# Designing a minibinder against prefoldin subunit alpha

The target was prefoldin subunit alpha, possibly just one domain of it: MSLGGGGQQQLQQLSQEIQAIEEEVEELEADVASLRQEQTEIEEAKEALDVLETGATVQVPLGGDAYVRAEVKDMDEVVVSLGGGYAAEQDSDAAASVLDEKKATIDGRIDDVQAEIADLSEEAEQLEQQAQQAQQQMMQQQMQAQQQPQDGEQ

The starting design was a 64-residue minibinder: PASFETRLAFRLFKRYLLDLLYDGGATPEDRERFLAQAEIFKKKGISDEEIAKLRKIIERIFLQ

Computed backbone of the complex, before any changes:
């Protein structure tokens, strides 16, 4: 615990640090939400793999609520992105297994981000305690000055 | 105790390493650079516990 610097300047510096941490936590929470959305999209892809057959007609979205009908060419050659700009052609069962591995990797990434959020939250709590102590010290100094005899007290 | 600027830089570096762990792109030469940067943060007052956590992330990047 540090009580360094002048009380008002210390409180301002601690407030800036706490705010910076809170902003970083918000960004990391958004990252977690995006990662969870990616897992949901992976589950939707797995469900599609269970129902799509070679030769089936599908509607491919173009944006703007417009679609084109297409025919599934070959469900034994499903393309799954592997990260790093690479993709592999897999049969439907192998594609589902790769998608499961991607989902598990995202679980690990979420765990790492949440551990960072926890570390940041602990740091912010410690800084808040320092700010509270600095504020109490300033109030005690004001109370001591008010209780001490001053010039003019008769 | 580490300055506010040092703590901010440390958090940004840790976030960069976590992204690198999952997005890839590290070269073997990066390992020594990252370890040297961890020592700089240690000299600037980042705690031994935090440095140990950072070093674990670095090792994970290079363990595949």
């Amino acid at each position: 615990m540090s009580l360094g610097g002048g009380g008002q300047q210390q409180l301002q510096q601690l407030s800036q640090e706490i705010q910076a941490i809170e902003e970083e936590v918000e960004e990391l929470e958004a990252d977690v939400a995006s990662l969870r959305q990616e897992q949901t999209e992976i589950e939707e892809a797995k469900e599609a793999l269970d129902v799509l057959e070679t030769g089936a007609t599908v509607q491919v979205p173009l944006g703007g609520d417009a679609y084109v009908r297409a025919e599934v060419k070959d469900m034994d050659e499903v393309v799954v992105s592997l990260g790093g700009g690479y993709a592999a052609e897999q049969d439907s069962d192998a594609a589902a297994s790769v998608l499961d591995e991607k989902k598990a990797t995202i679980d690990g990434r979420i765990d790492d981000v949440q551990a960072e959020i926890a570390d940041l939250s602990e740091e912010a709590e410690q800084l808040e305690q320092q700010a509270q102590q600095a504020q109490q010290q300033m109030m005690q100094q004001q109370m001591q000055a008010q209780q001490q005899p001053q010039d003019g007290e008769q | 105790p580490a300055s506010f600027e040092t703590r901010l830089a440390f958090r940004l570096f840790k976030r960069y390493l976590l992204d690198l762990l999952y997005d890839g792109g590290a070269t073997p030469e990066d390992r020594e650079r990252f370890l040297a940067q961890a020592e700089i943060f240690k000299k600037k007052g980042i705690s031994d516990e935090e440095i140990a956590k950072l070093r674990k992330i670095i090792e994970r990047i290079f363990l595949q």

The site was a helical, strongly acidic surface. It included the target's Glu17, Glu24, Asp112, Glu116, Asp119 and Glu123, along with hydrophobic Leu28 and Leu120 and positively charged Arg109. The binder met it mainly with helix 1, with further contacts from helix 3. All structures and outcomes here were computed, not measured.

## 1. F10A

Consider F10A: relative to the starting design, it raised the predicted affinity. Neither phenylalanine nor alanine at this helix 1 position made steady target contact, so the effect was probably indirect. Elsewhere, binder Phe4 gained packing on target Ile21 and binder Lys14 gained a salt bridge to Asp119, although binder Glu50 also came close to that like-charged aspartate. This variant became the working design.

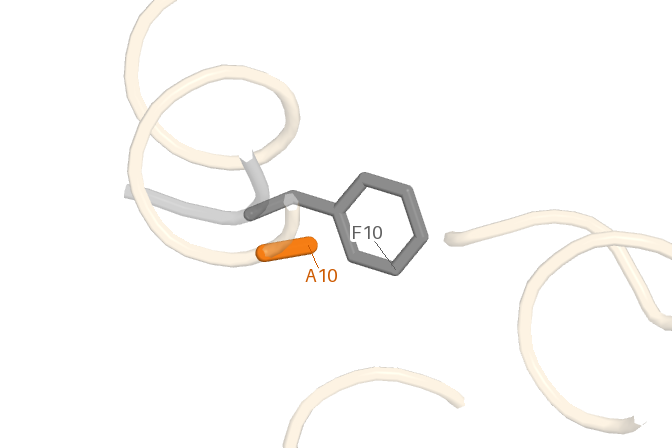
F10A, with the old side chain in gray and the new one in orange; target residues, blue in the close-ups, are too distant to appear here. These views use one predicted model apiece and draw its polar contacts as dashes; a bond that most other predictions lack is treated as absent in the text.

## 2. D23T

The modelled interface for D23T was far worse than the working design's. Binder Asp23, on helix 1, had formed a salt bridge with target Arg109, which neutral threonine cannot do. No reliable pose emerged, suggesting that this charge pair helped anchor the binder.

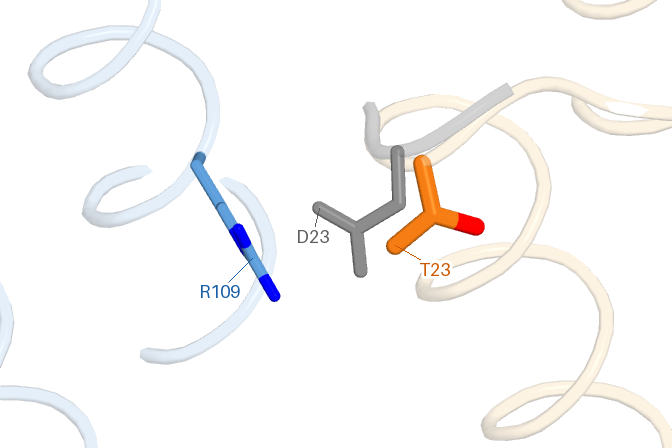
D23T beside target Arg109.

## 3. R60E

With R60E, the binder was predicted to be looser. Arg60 on helix 3 had paired with target Asp112, whereas glutamate made no steady contact. Binder Lys14 also lost its bridge to Asp119, and binder Arg15 traded Glu27 and Asp31 for Glu24. Losing the Asp112 pair plausibly unsettled these other contacts.

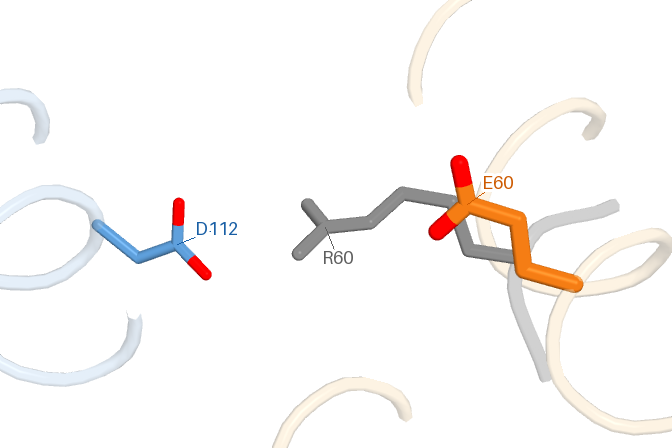
R60E beside target Asp112.

## 4. D23E and R60E

Taken together, D23E and R60E lowered the predicted affinity sharply. The original residues had bridged to target Arg109 and Asp112, respectively, and this variant could not be placed with confidence. It fared worse than R60E alone, suggesting that glutamate's extra length suited position 23 poorly despite the conserved charge. D23E was not tested by itself.

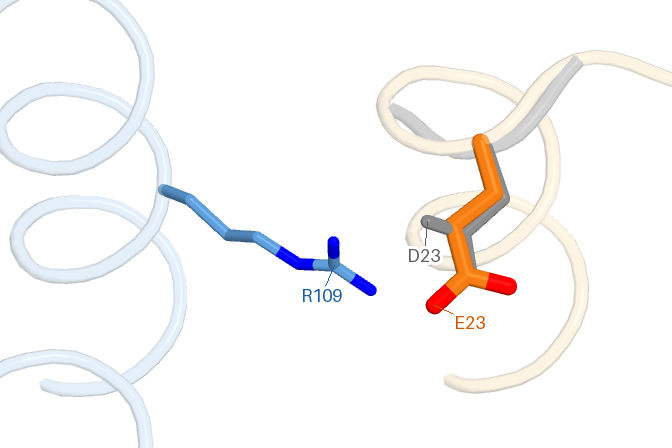
D23E near target Arg109, with the variant overlaid on the earlier design's pose.

## 5. K53E

For K53E, the computed interface was much poorer than the working design's. Lys53 on the binder's helix 3 had formed a salt bridge with target Asp119. The variant had no dependable pose, probably because an attractive pair had been replaced by two acids.

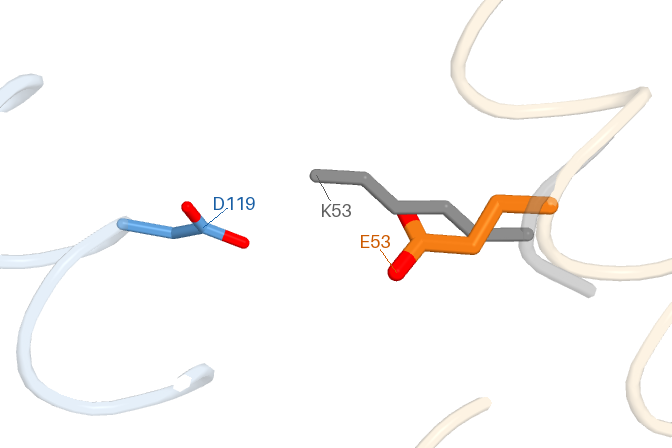
K53E beside target Asp119.

## 6. L8I

L8I gave a binder expected to hold less tightly. Leu8 on helix 1 had only grazed target Glu24, and isoleucine made no steady contact. Binder Phe4 lost its packing on Ile21, while Arg7 gained a bridge to target Glu17 and Tyr22 packed on target Gly108. Isoleucine branches close to the backbone and may have nudged the helix, but the local contacts explained little.

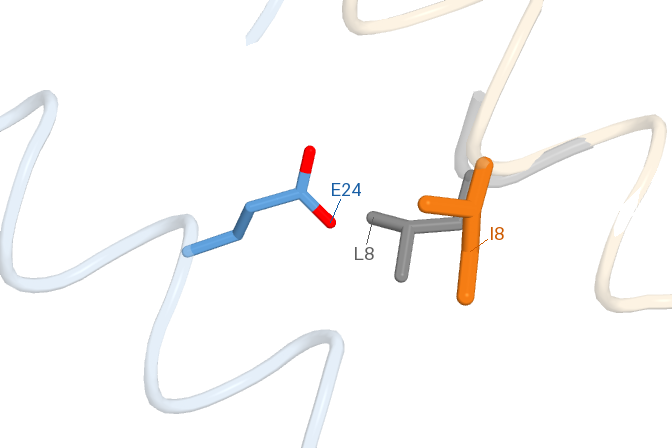
L8I beside target Glu24.

## 7. R11Y

Next came R11Y, which cut the predicted affinity severely. Arg11 on the binder's helix 1 had bridged both Glu24 and Glu123 of the target while packing on Leu120. Tyrosine packed on Glu24, Leu28, Glu116 and Leu120 but could make neither salt bridge. Broader packing apparently could not replace the charge, even with binder Arg15 picking up Glu24.

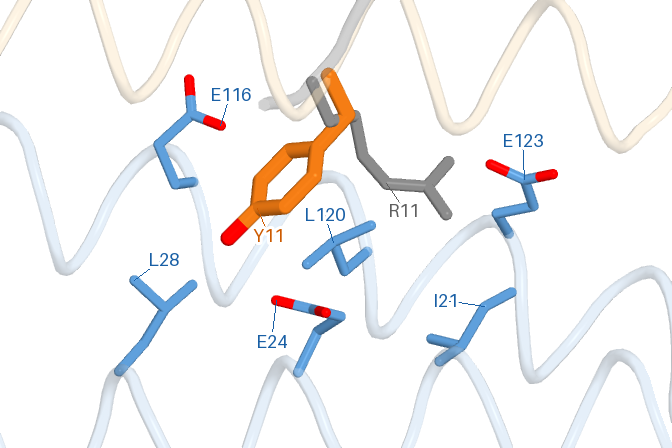
R11Y among target Ile21, Glu24, Leu28, Glu116, Leu120 and Glu123.

## 8. R11K

The predicted interface for R11K was worse than the working design's. Lysine kept the packing on target Leu120 but lost both salt bridges, and binder Arg15 again paired with Glu24. Keeping the positive charge seemed to soften the loss compared with tyrosine, but spanning both glutamates probably required arginine's longer reach and broad guanidinium group.

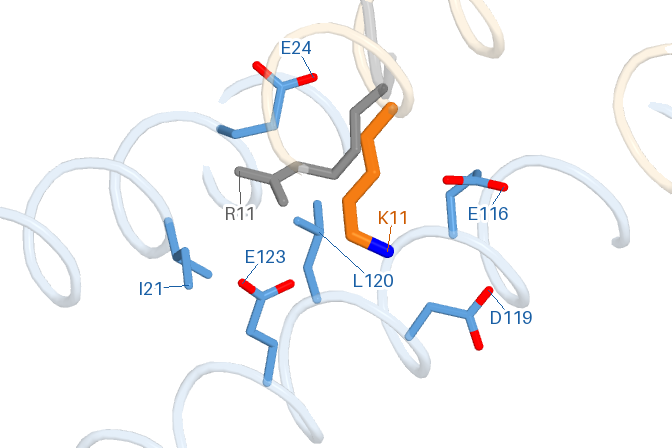
R11K among target Ile21, Glu24, Glu116, Asp119, Leu120 and Glu123.

## 9. F4I

With F4I, modelled binding was looser. Phe4, near the start of helix 1, had packed on target Glu17, Ala20 and Ile21. Isoleucine touched Gln13 and Glu17 instead, leaving the two hydrophobic partners behind. Binder Arg7 gained a bridge to Glu17, but Arg11 lost its bridge to Glu24. The larger, flat ring seemed to cover this patch better.

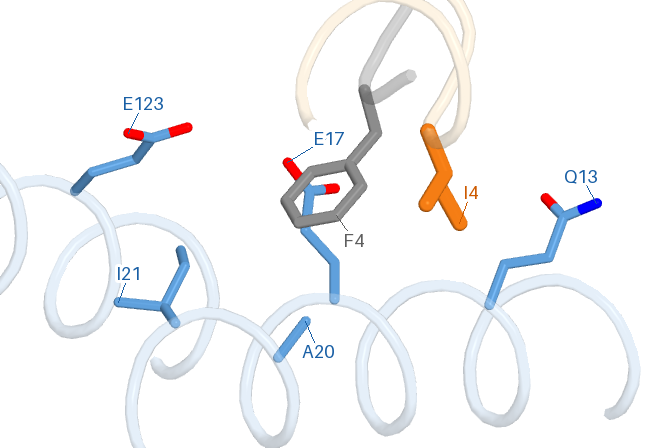
F4I among target Gln13, Glu17, Ala20, Ile21 and Glu123.

## 10. R60H

Consider R60H: predicted affinity fell far below that of the working design. Histidine, shorter and mostly neutral, lost the bridge to target Asp112 and found no steady partner. The pose shifted, with binder Arg15 losing Glu27 and Asp31, and binder Tyr22 losing Thr105. Both replacements at position 60 pointed to the value of arginine's salt bridge, though the contacts did not clearly explain why histidine fared worse than glutamate.

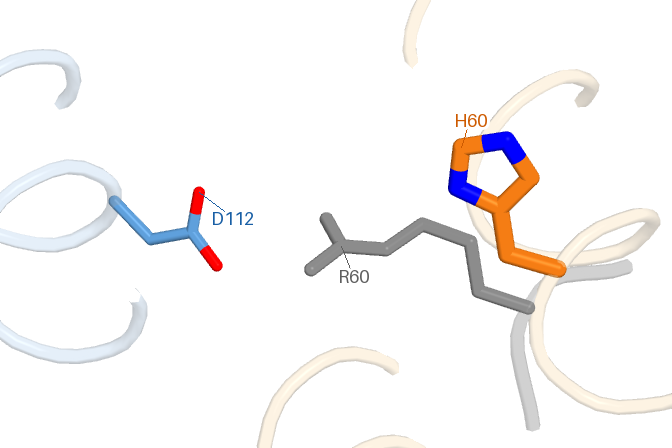
R60H beside target Asp112.

## 11. Y22F and R60E

Combining Y22F with R60E gave a far poorer computed interface, with no trustworthy pose. Tyr22 on the binder's helix 1 had packed on target Thr105, Arg109 and Asp112, and hydrogen-bonded to Asp112 and the backbone of Gly108 and Arg109. Phenylalanine lacks the hydroxyl for such bonds, and R60E removed another link to Asp112. The drop exceeded that of R60E alone, suggesting that the hydroxyl mattered, at least once Arg60 was gone.

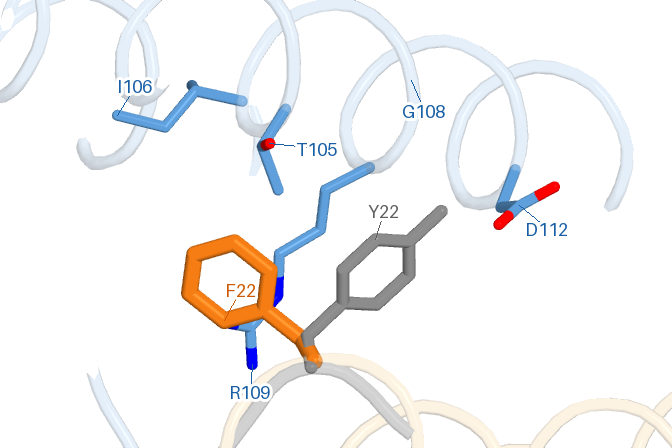
Y22F near target Thr105, Ile106, Gly108, Arg109 and Asp112, with the variant overlaid on the earlier design's pose.

## 12. R11I

R11I was predicted to bind much more loosely, and no convincing pose was found. Short, nonpolar isoleucine offered nothing to replace arginine's bridges to target Glu24 and Glu123. As with tyrosine, removing the charge here appeared more costly than changing its shape.

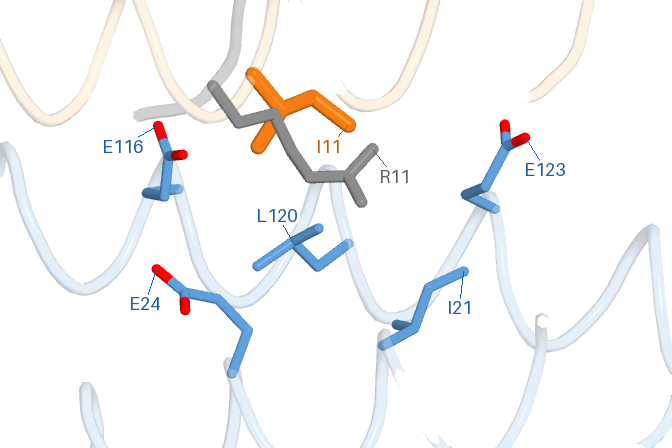
R11I among target Ile21, Glu24, Glu116, Leu120 and Glu123.

## 13. F4R and Y22Q

Together, F4R and Y22Q greatly lowered the predicted affinity and left the pose unresolved. The variant gave up both aromatic contacts on helix 1: Phe4 on the target's Ala20 and Ile21 patch, and Tyr22 around Arg109 and Asp112. Flexible polar side chains probably replaced that packing poorly, but the blame could not be divided between the edits.

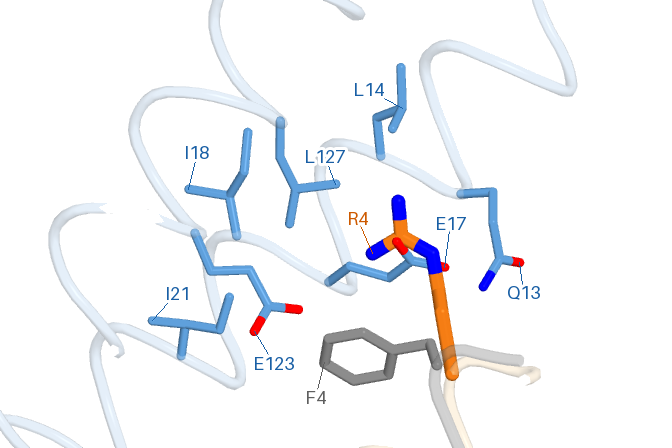
F4R near target Gln13, Leu14, Glu17, Ile18, Ile21, Glu123 and Leu127, with the variant overlaid on the earlier design's pose.

## 14. Y16R and R55D

For Y16R with R55D, the modelled interface was better than the working design's. Neither position 16 on helix 1 nor position 55 on helix 3 made steady target contact, before or after, and binder Arg15 actually lost its bridge to Glu27. The contacts did not explain the gain, and neither edit could be credited alone. Both joined F10A in the working design.

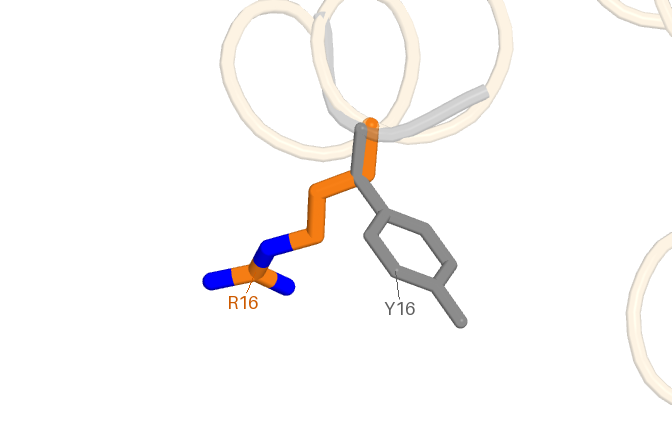
Y16R, with no target residue near enough to be drawn.

## 15. L8Q

With L8Q, predicted binding was about on par with the working design. Binder Leu8 by now packed on target Glu24, and glutamine hydrogen-bonded to it instead. Binder Phe4 gained packing on Leu127, and Arg15 regained Glu27. This looked like an even trade at a position that tolerated a polar side chain better than isoleucine. The working design kept leucine.

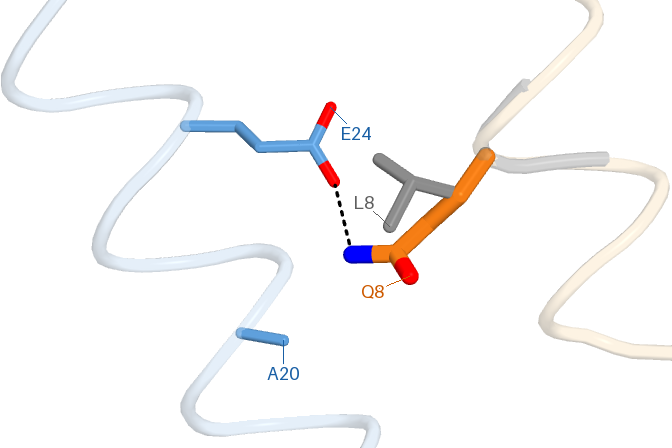
L8Q beside target Ala20 and Glu24.

## 16. E50Q

Consider E50Q: relative to the working design, it raised the predicted affinity. Glu50 on the binder's helix 3 had sat close to target Asp119, acid against acid. Glutamine, similar in size but neutral, hydrogen-bonded to that aspartate, plausibly turning repulsion into attraction. Binder Arg7 and Lys14 also gained packing on target Glu123 and Glu116, respectively. The edit was kept.

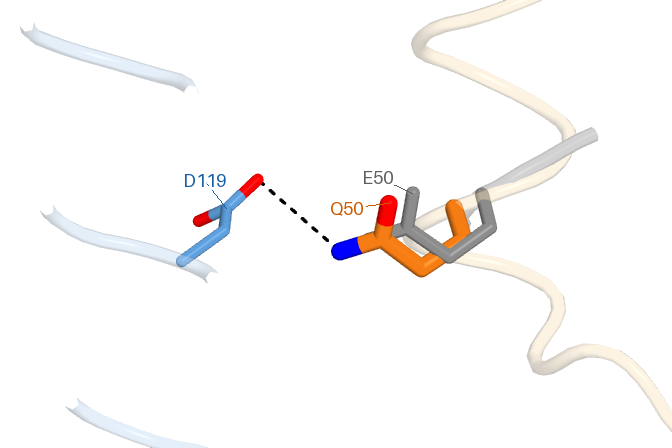
E50Q beside target Asp119.

## What this target wants from a binder

The best design carried F10A, Y16R, R55D and E50Q. It was predicted to be far better than the start, with a confidently modelled interface.

Its sequence was: PASFETRLAARLFKRRLLDLLYDGGATPEDRERFLAQAEIFKKKGISDEQIAKLDKIIERIFLQ

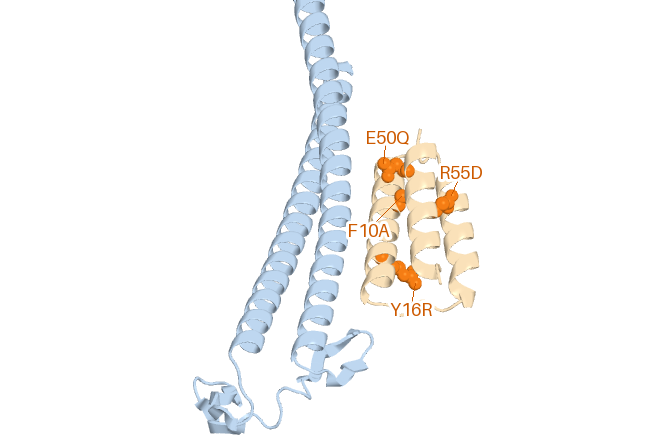
The final complex, with the target in pale blue, the binder in pale orange and side chains that differ from the start as orange spheres.

The predictions favored positive binder side chains matched to the target's acids: Arg11 between Glu24 and Glu123, Lys53 at Asp119, and Arg60 at Asp112. Even lysine fell short at position 11. Opposite the target's basic Arg109, they favored a short acid, binder Asp23. The binder's Arg7, Lys14, Arg15 and Asp19 added salt bridges and Leu18 added packing, though none of these was edited.

Aromatic residues were favored toward both ends of helix 1, with Phe4 covering target Ala20 and Ile21, and Tyr22 packing and hydrogen-bonding around Gly108, Arg109 and Asp112. The evidence for Tyr22 came only from paired edits. Binder position 50 did better with a neutral hydrogen-bond donor, while position 8 accepted leucine or glutamine. Gains also came from edits away from the interface, for reasons the contacts left unclear.

The predictions argued against placing acids opposite target Asp112 or Asp119, trading salt bridges for nonpolar packing, and using isoleucine at binder positions 4, 8 or 11.